Redesigning a minibinder against a YbaK-associated domain

A phenylalanine with an acidic neighbour on either side is the landmark of this site. It lies just past a strand, near a stretch of helix bearing adjacent arginines. The target was a YbaK/aminoacyl-tRNA synthetase-associated domain-containing protein from Nitrososphaerota, and the binder was a 65-residue minibinder. Every structure and outcome here reflects a computer model's view of the interface, and none was measured in a lab.

Target sequence: MPGVDEVRRFIEEHGLDARILEFDEPVKTVEEAARRSGADPSEIVKTMILIADDRPVAAMIQGDKRIDLGKLRRVLEVNYVRLARPSEVLKLLGVGIGAISPLLNSTKRIRCVMDERILRKNTVLAGGGSEKTLILVKPRDLAEILKPEIADISKA

Starting binder: MKTATLFNMRRKLTVDGRYLVVIGDYRYGDGSVSKRAVTFPPEDARLSDAELARRAEARVRALLQ

A model of the two together, with the target as the first chain:
Amino acid sequence: MPGVDEVRRFIEEHGLDARILEFDEPVKTVEEAARRSGADPSEIVKTMILIADDRPVAAMIQGDKRIDLGKLRRVLEVNYVRLARPSEVLKLLGVGIGAISPLLNSTKRIRCVMDERILRKNTVLAGGGSEKTLILVKPRDLAEILKPEIADISKA
Amino acid sequence: MKTATLFNMRRKLTVDGRYLVVIGDYRYGDGSVSKRAVTFPPEDARLSDAELARRAEARVRALLQ
């Protein structure tokens, strides 16, 4: 599992206090992840890939929220923002949408925005680099490593 | 024979009550450890921790085949 191996190496190399959680069934969606981990959807982090004025951006929001593209556009100071297509995600990250992780090398090379509400949680689940893997991590530790822009980018 | 021994087990029902999730650490025959979540029907919440652990171990061992 190349995506999981990248995530594992990242955790080890940076001494990140994160735990890889493995599942025997897919956890590709927030609903699947909540069901199979028992976590509240607000404790699940969606990592979404967008195209902002022809450049990739990673946005992290809570699982029970929807991204507000207008807020994101203003935070990024760009004219246009759209979700990346599945083929664009695969080309950029080498994994499908259901396997995105904020800890993939490719994800770390693009501009990253984290919704401020994520920092209010003690522990969150984020993508682990495969359809059957999540990571358990403190959001403040995740922010310290990734150094994302912190902003309100979710719909109310 | 491949082994997997569960420790640090926790159980919880999902918020909607449709699934019982068993989360814990598994030690394998080579000494390595991984954390796994395994899902059971909600009626299995009636089982003791010991019995649920044995069932979770059996499921993980089957994955190692």

1. The first mutant carried A37→T, in the binder's fourth strand. The starting design could not be placed reliably on the target, so the alanine had no known partners. Relative to that design, the substitution made the predicted interaction weaker. The threonine mutant had no dependable placement either, leaving no contacts to explain the loss.

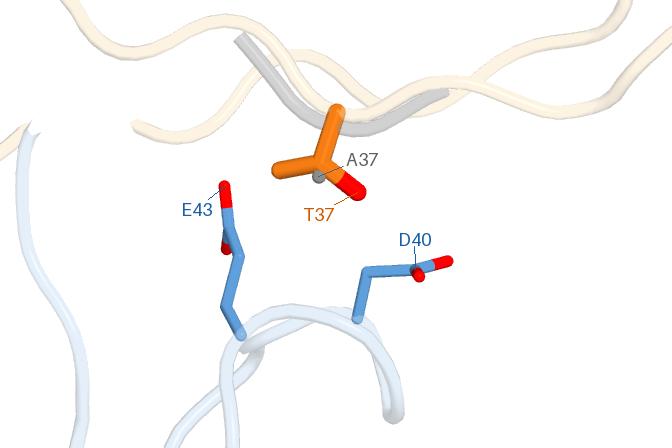
A37→T near target D40 and E43, with the old binder overlaid on the new pose, the old side chain in gray, the new one in orange and target residues in blue. Dashes in these pictures mark polar contacts in a single prediction; some don't hold up in repeat predictions, and the text doesn't count them.

2. A37→G removed the side chain of the same alanine, whose partners were still unknown. Against the starting design, it likely lost on binding in the model. Its position on the target remained uncertain. Glycine tends to loosen strands, which may have contributed.

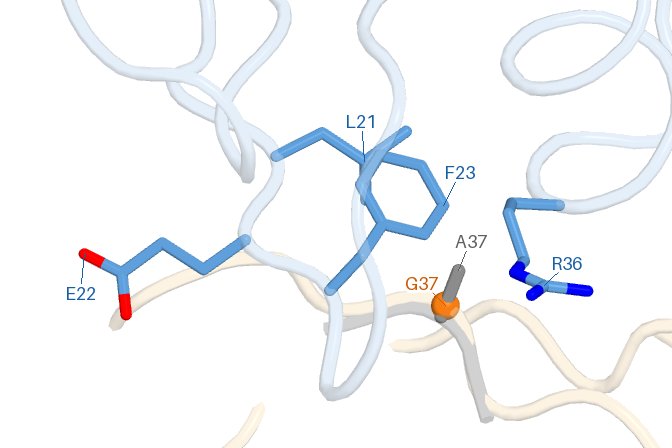
A37→G with target L21, E22, F23 and R36.

3. V21→T put a hydroxyl in place of a methyl group in the binder's third strand, where the valine had no established contacts. Predicted affinity fell relative to the starting design. Again no trustworthy complex emerged, so the cause could not be traced.

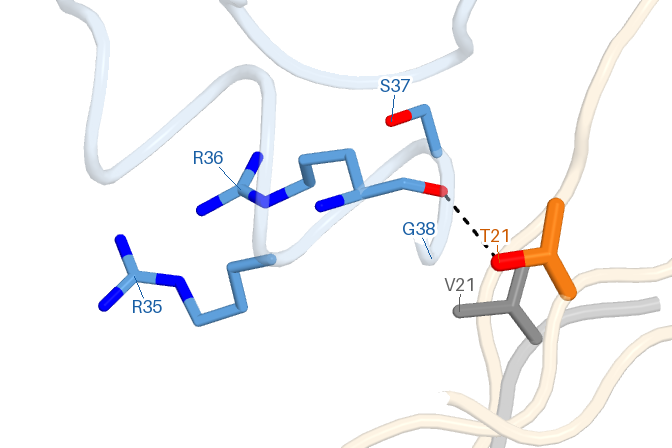
V21→T with target R35, R36, S37 and G38.

4. L63→K changed a leucine near the end of the binder's second helix, also without known partners. It made the design a better predicted binder and was carried forward. The complex now took a defined arrangement, with K63 resting against target D24. A positive side chain plausibly suited this acidic loop better than leucine, although no salt bridge appeared between them.

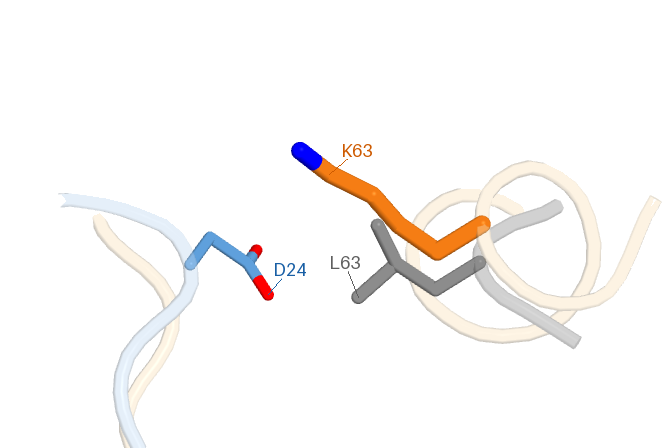
L63→K with target D24.

5. R36→Q replaced an arginine in the binder's fourth strand that formed salt bridges with target E22 and D24. With this substitution, predicted affinity fell sharply from that of the best design so far. The model could no longer settle on a placement. Glutamine can form hydrogen bonds but is uncharged, suggesting that the acidic pair needed a positive partner.

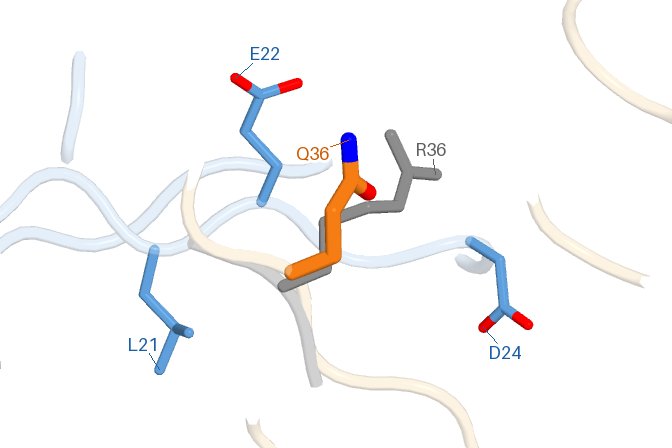
R36→Q with target L21, E22 and D24.

6. T14→W enlarged a binder loop residue that lay against target R35. It made the modelled interaction much weaker than in the best design so far. The mutant had no reliable position on the target. Tryptophan can stack on arginine, but its large ring system may have been a poor fit beside the target's helix.

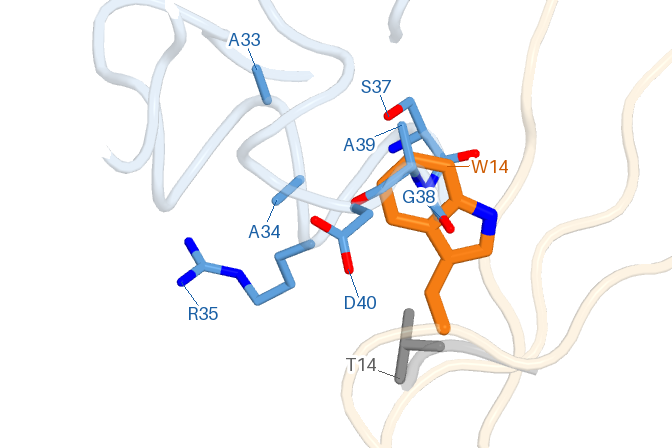
T14→W overlaid on the earlier design's pose, with target residues including A34, R35, S37 and G38.

7. R36→L returned to the binder arginine that paired with target E22 and D24. Against the best design so far, it was predicted to lose heavily on binding. The defined complex disappeared. A hydrophobic replacement had failed just as a polar one had, strengthening the inference that the charge mattered.

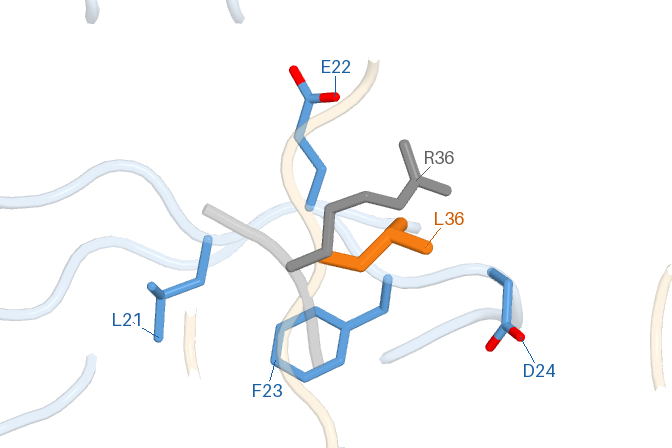
R36→L with target L21, E22, F23 and D24.

8. Y19→N altered a binder loop tyrosine that leaned on target R35. Predicted affinity rose relative to the best design so far, and the substitution was kept. N19 still touched target R35, while binder R59 took over the salt bridge to target D24 from binder R36. A compact, neutral side chain may have let the binder sit more comfortably, though the contacts gave no clear reason for the gain.

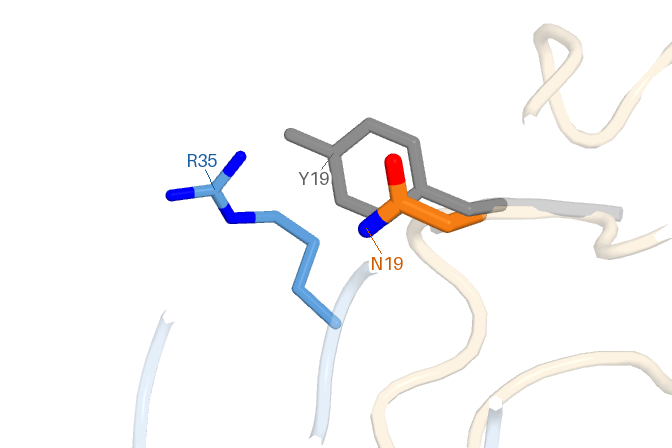
Y19→N with target R35.

9. I23→E + R36→H changed neighbouring binder strands. I23 had only grazed target L21 and S37, while binder R36 lay along target E22 and formed a salt bridge with it. The pair made the design a far poorer predicted binder than the best so far. No credible placement remained. Histidine is mostly neutral, so the result fitted the earlier losses at position 36, but the glutamate's share could not be separated out.

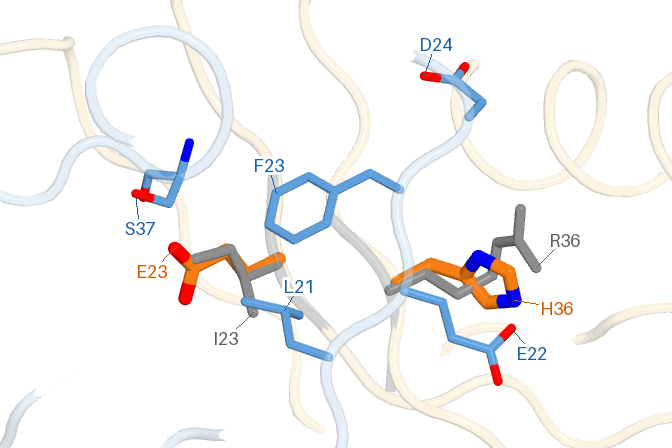
I23→E + R36→H overlaid on the earlier design's pose, with target L21, E22, F23, D24 and S37.

10. A37→F enlarged the binder alanine, which by now nestled against target L21 and F23 and made a backbone-to-backbone hydrogen bond with target E22. With this substitution, computed affinity dropped steeply. The model lost track of where the binder sat. Hydrophobic neighbours might seem to invite a ring, but the closely paired backbones probably left little room. Together with the threonine and glycine results, this suggested that a methyl group was a good size here.

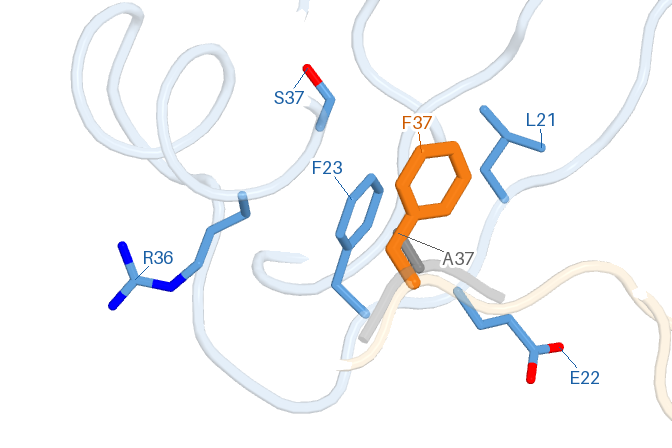
A37→F with target L21, E22, F23, R36 and S37.

11. N19→E put a negative charge on the binder loop residue touching target R35. Relative to the best design so far, it made the predicted interaction much weaker. E19 did form salt bridges with target R35 and R36, and binder A37 and T39 gained hydrogen bonds to target D24. However, binder V21 left target S37, binder A37 left target L21, and binder K63 left target D24. The new charge pairs apparently drew the binder out of a better fit, so attractive local contacts were no guarantee of a better interface.

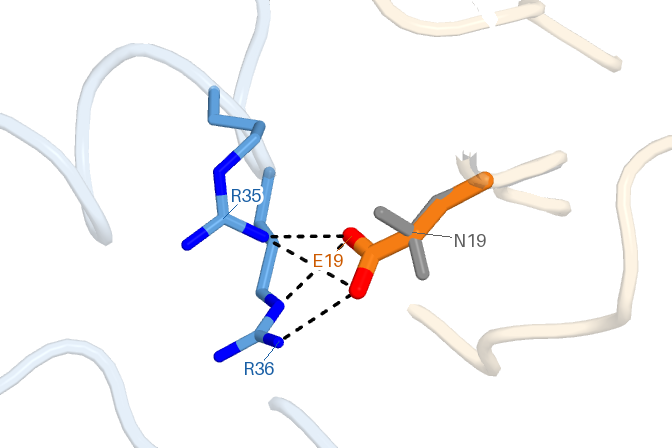
N19→E with target R35 and R36, the old binder overlaid on the new pose.

12. T39→E placed a negative charge in the binder's fourth strand, where threonine had only brushed target R35 and R36. Against the best design so far, it likely won on binding in the model, and it was retained. E39 lay against target R36 and formed a salt bridge with it. Binder N19 gained a hydrogen bond to the backbone of target R35, and binder R36 recovered its salt bridge to target D24 as binder R59 lost its own. From this position, glutamate seemingly reached the basic helix without disturbing the fit.

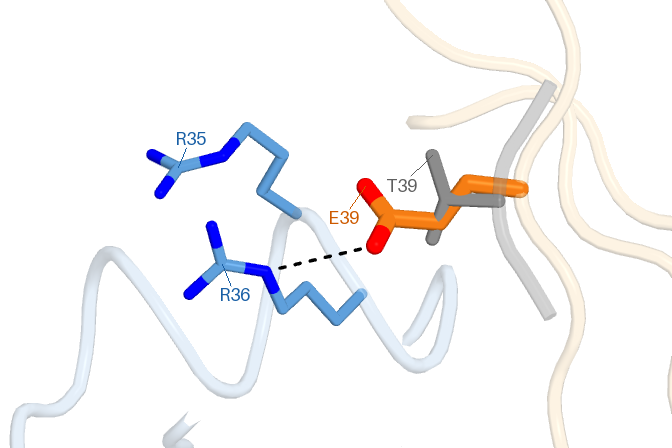
T39→E with target R35 and R36.

13. K35→L replaced a lysine in the binder's fourth strand that rested on target R19 and L21 and shared a backbone hydrogen bond with target E22. Predicted affinity fell far below that of the best design so far. The binder could no longer be positioned with confidence. Leucine looked compatible with these neighbours, and the contacts did not explain the loss.

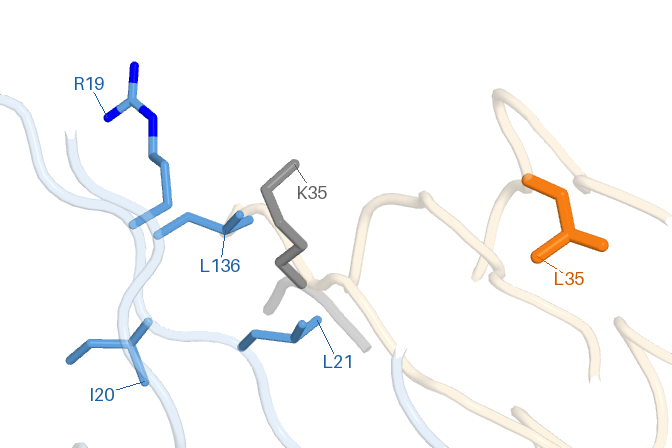
K35→L overlaid on the earlier design's pose, with target R19, I20, L21 and L136.

14. V21→F enlarged the binder valine, which now sat against target R36 and S37. It made the design a much poorer predicted binder than the best so far. The complex became ill-defined, perhaps because the ring crowded the end of the target's helix. Since the similarly sized but polar threonine had also lost, this position seemed to prefer a small hydrophobic residue.

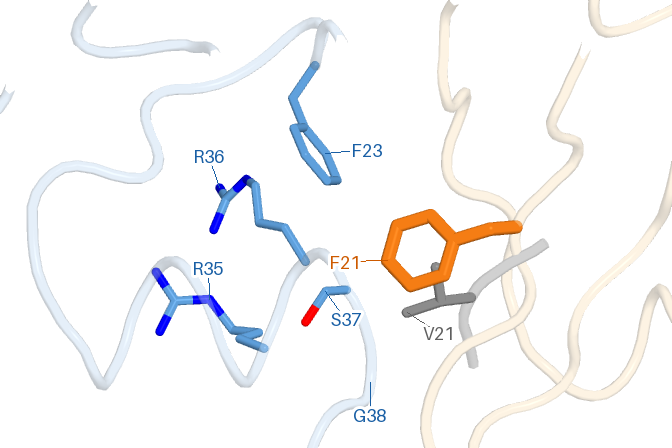
V21→F with target F23, R35, R36, S37 and G38.

15. K35→L + V38→L combined substitutions in the binder's fourth strand. K35 touched target R19 and L21 and was backbone-bonded to target E22, whereas V38 had no persistent target contact. With the pair, predicted affinity rose, and both were carried forward. L35 kept the lysine's contacts, and L38 just skimmed target D24. Binder D25 gained a salt bridge with target R19 and binder V21 reached target G38, while binder R36 lay less closely along target E22. Because K35→L alone had failed in the same background, its effect evidently depended on position 38, perhaps through how the strand was seated. V38→L was never tried alone.

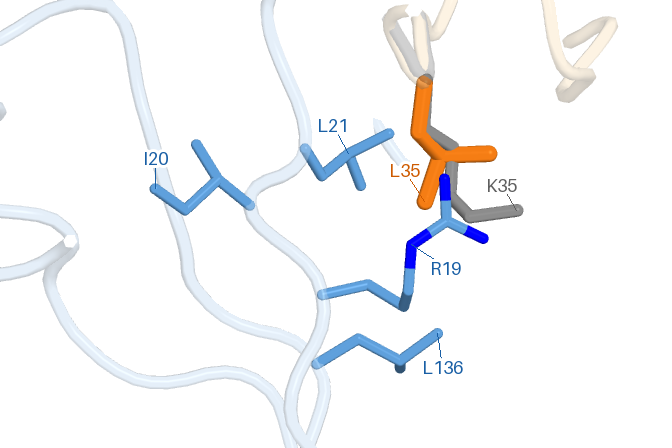
K35→L with target R19, I20, L21 and L136.

16. T14→F revisited the binder loop threonine lying against target R35. Relative to the best design so far, it made the predicted interaction much weaker. F14 touched target A34, R35 and G38, but binder V21 lost its contact with target G38. As with tryptophan, the bulk may have kept the binder from seating properly, despite the ring's wider reach.

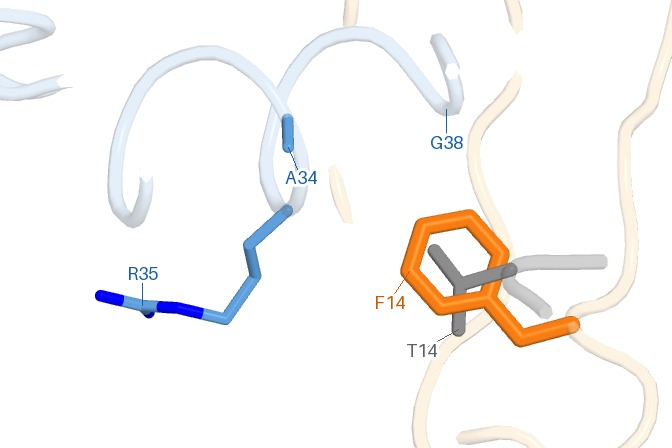
T14→F with target A34, R35 and G38.

The best design overall was mutant 15, carrying Y19→N + K35→L + V38→L + T39→E + L63→K. Its predicted binding was far better than that of the start, and its interface was modelled with confidence.

Final binder: MKTATLFNMRRKLTVDGRNLVVIGDYRYGDGSVSLRALEFPPEDARLSDAELARRAEARVRAKLQ

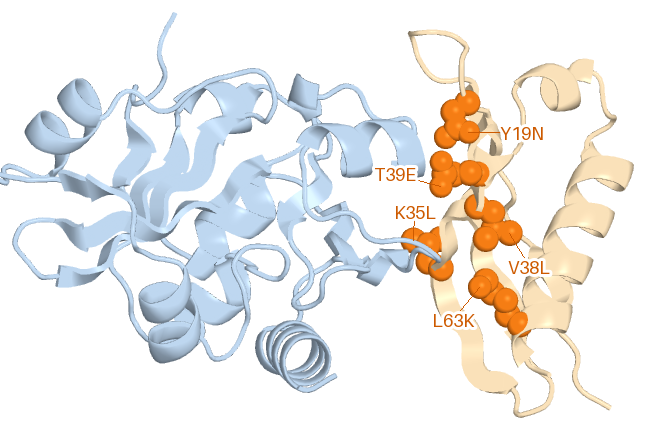
The whole final complex, with the target in pale blue, the binder in pale orange and the side chains that differ from the start as orange spheres.

The predictions favored a binder that laid its fourth strand along the target's, with binder L35 and A37 hydrogen-bonded backbone to backbone with target E22. Position 37 called for alanine against target L21 and F23. Leucine at position 35, against target R19 and L21, was favored only alongside leucine at 38. Complementary charges surrounded this core: binder R36 paired with target E22 and D24, binder E39 with target R35 and R36, and binder D25 with target R19, while binder K63 rested on target D24.

Along the target's helix, the predictions favored compact side chains: binder T14 and neutral N19 against target R35, and hydrophobic V21 against target R36, S37 and G38. Binder K12 added a hydrogen bond to the backbone of target G38, though it was never varied. On the binder, the changes to avoid were aromatic rings at 14, 21 or 37, threonine at 21 or 37, glycine at 37, glutamate at 19, and loss of the arginine at 36.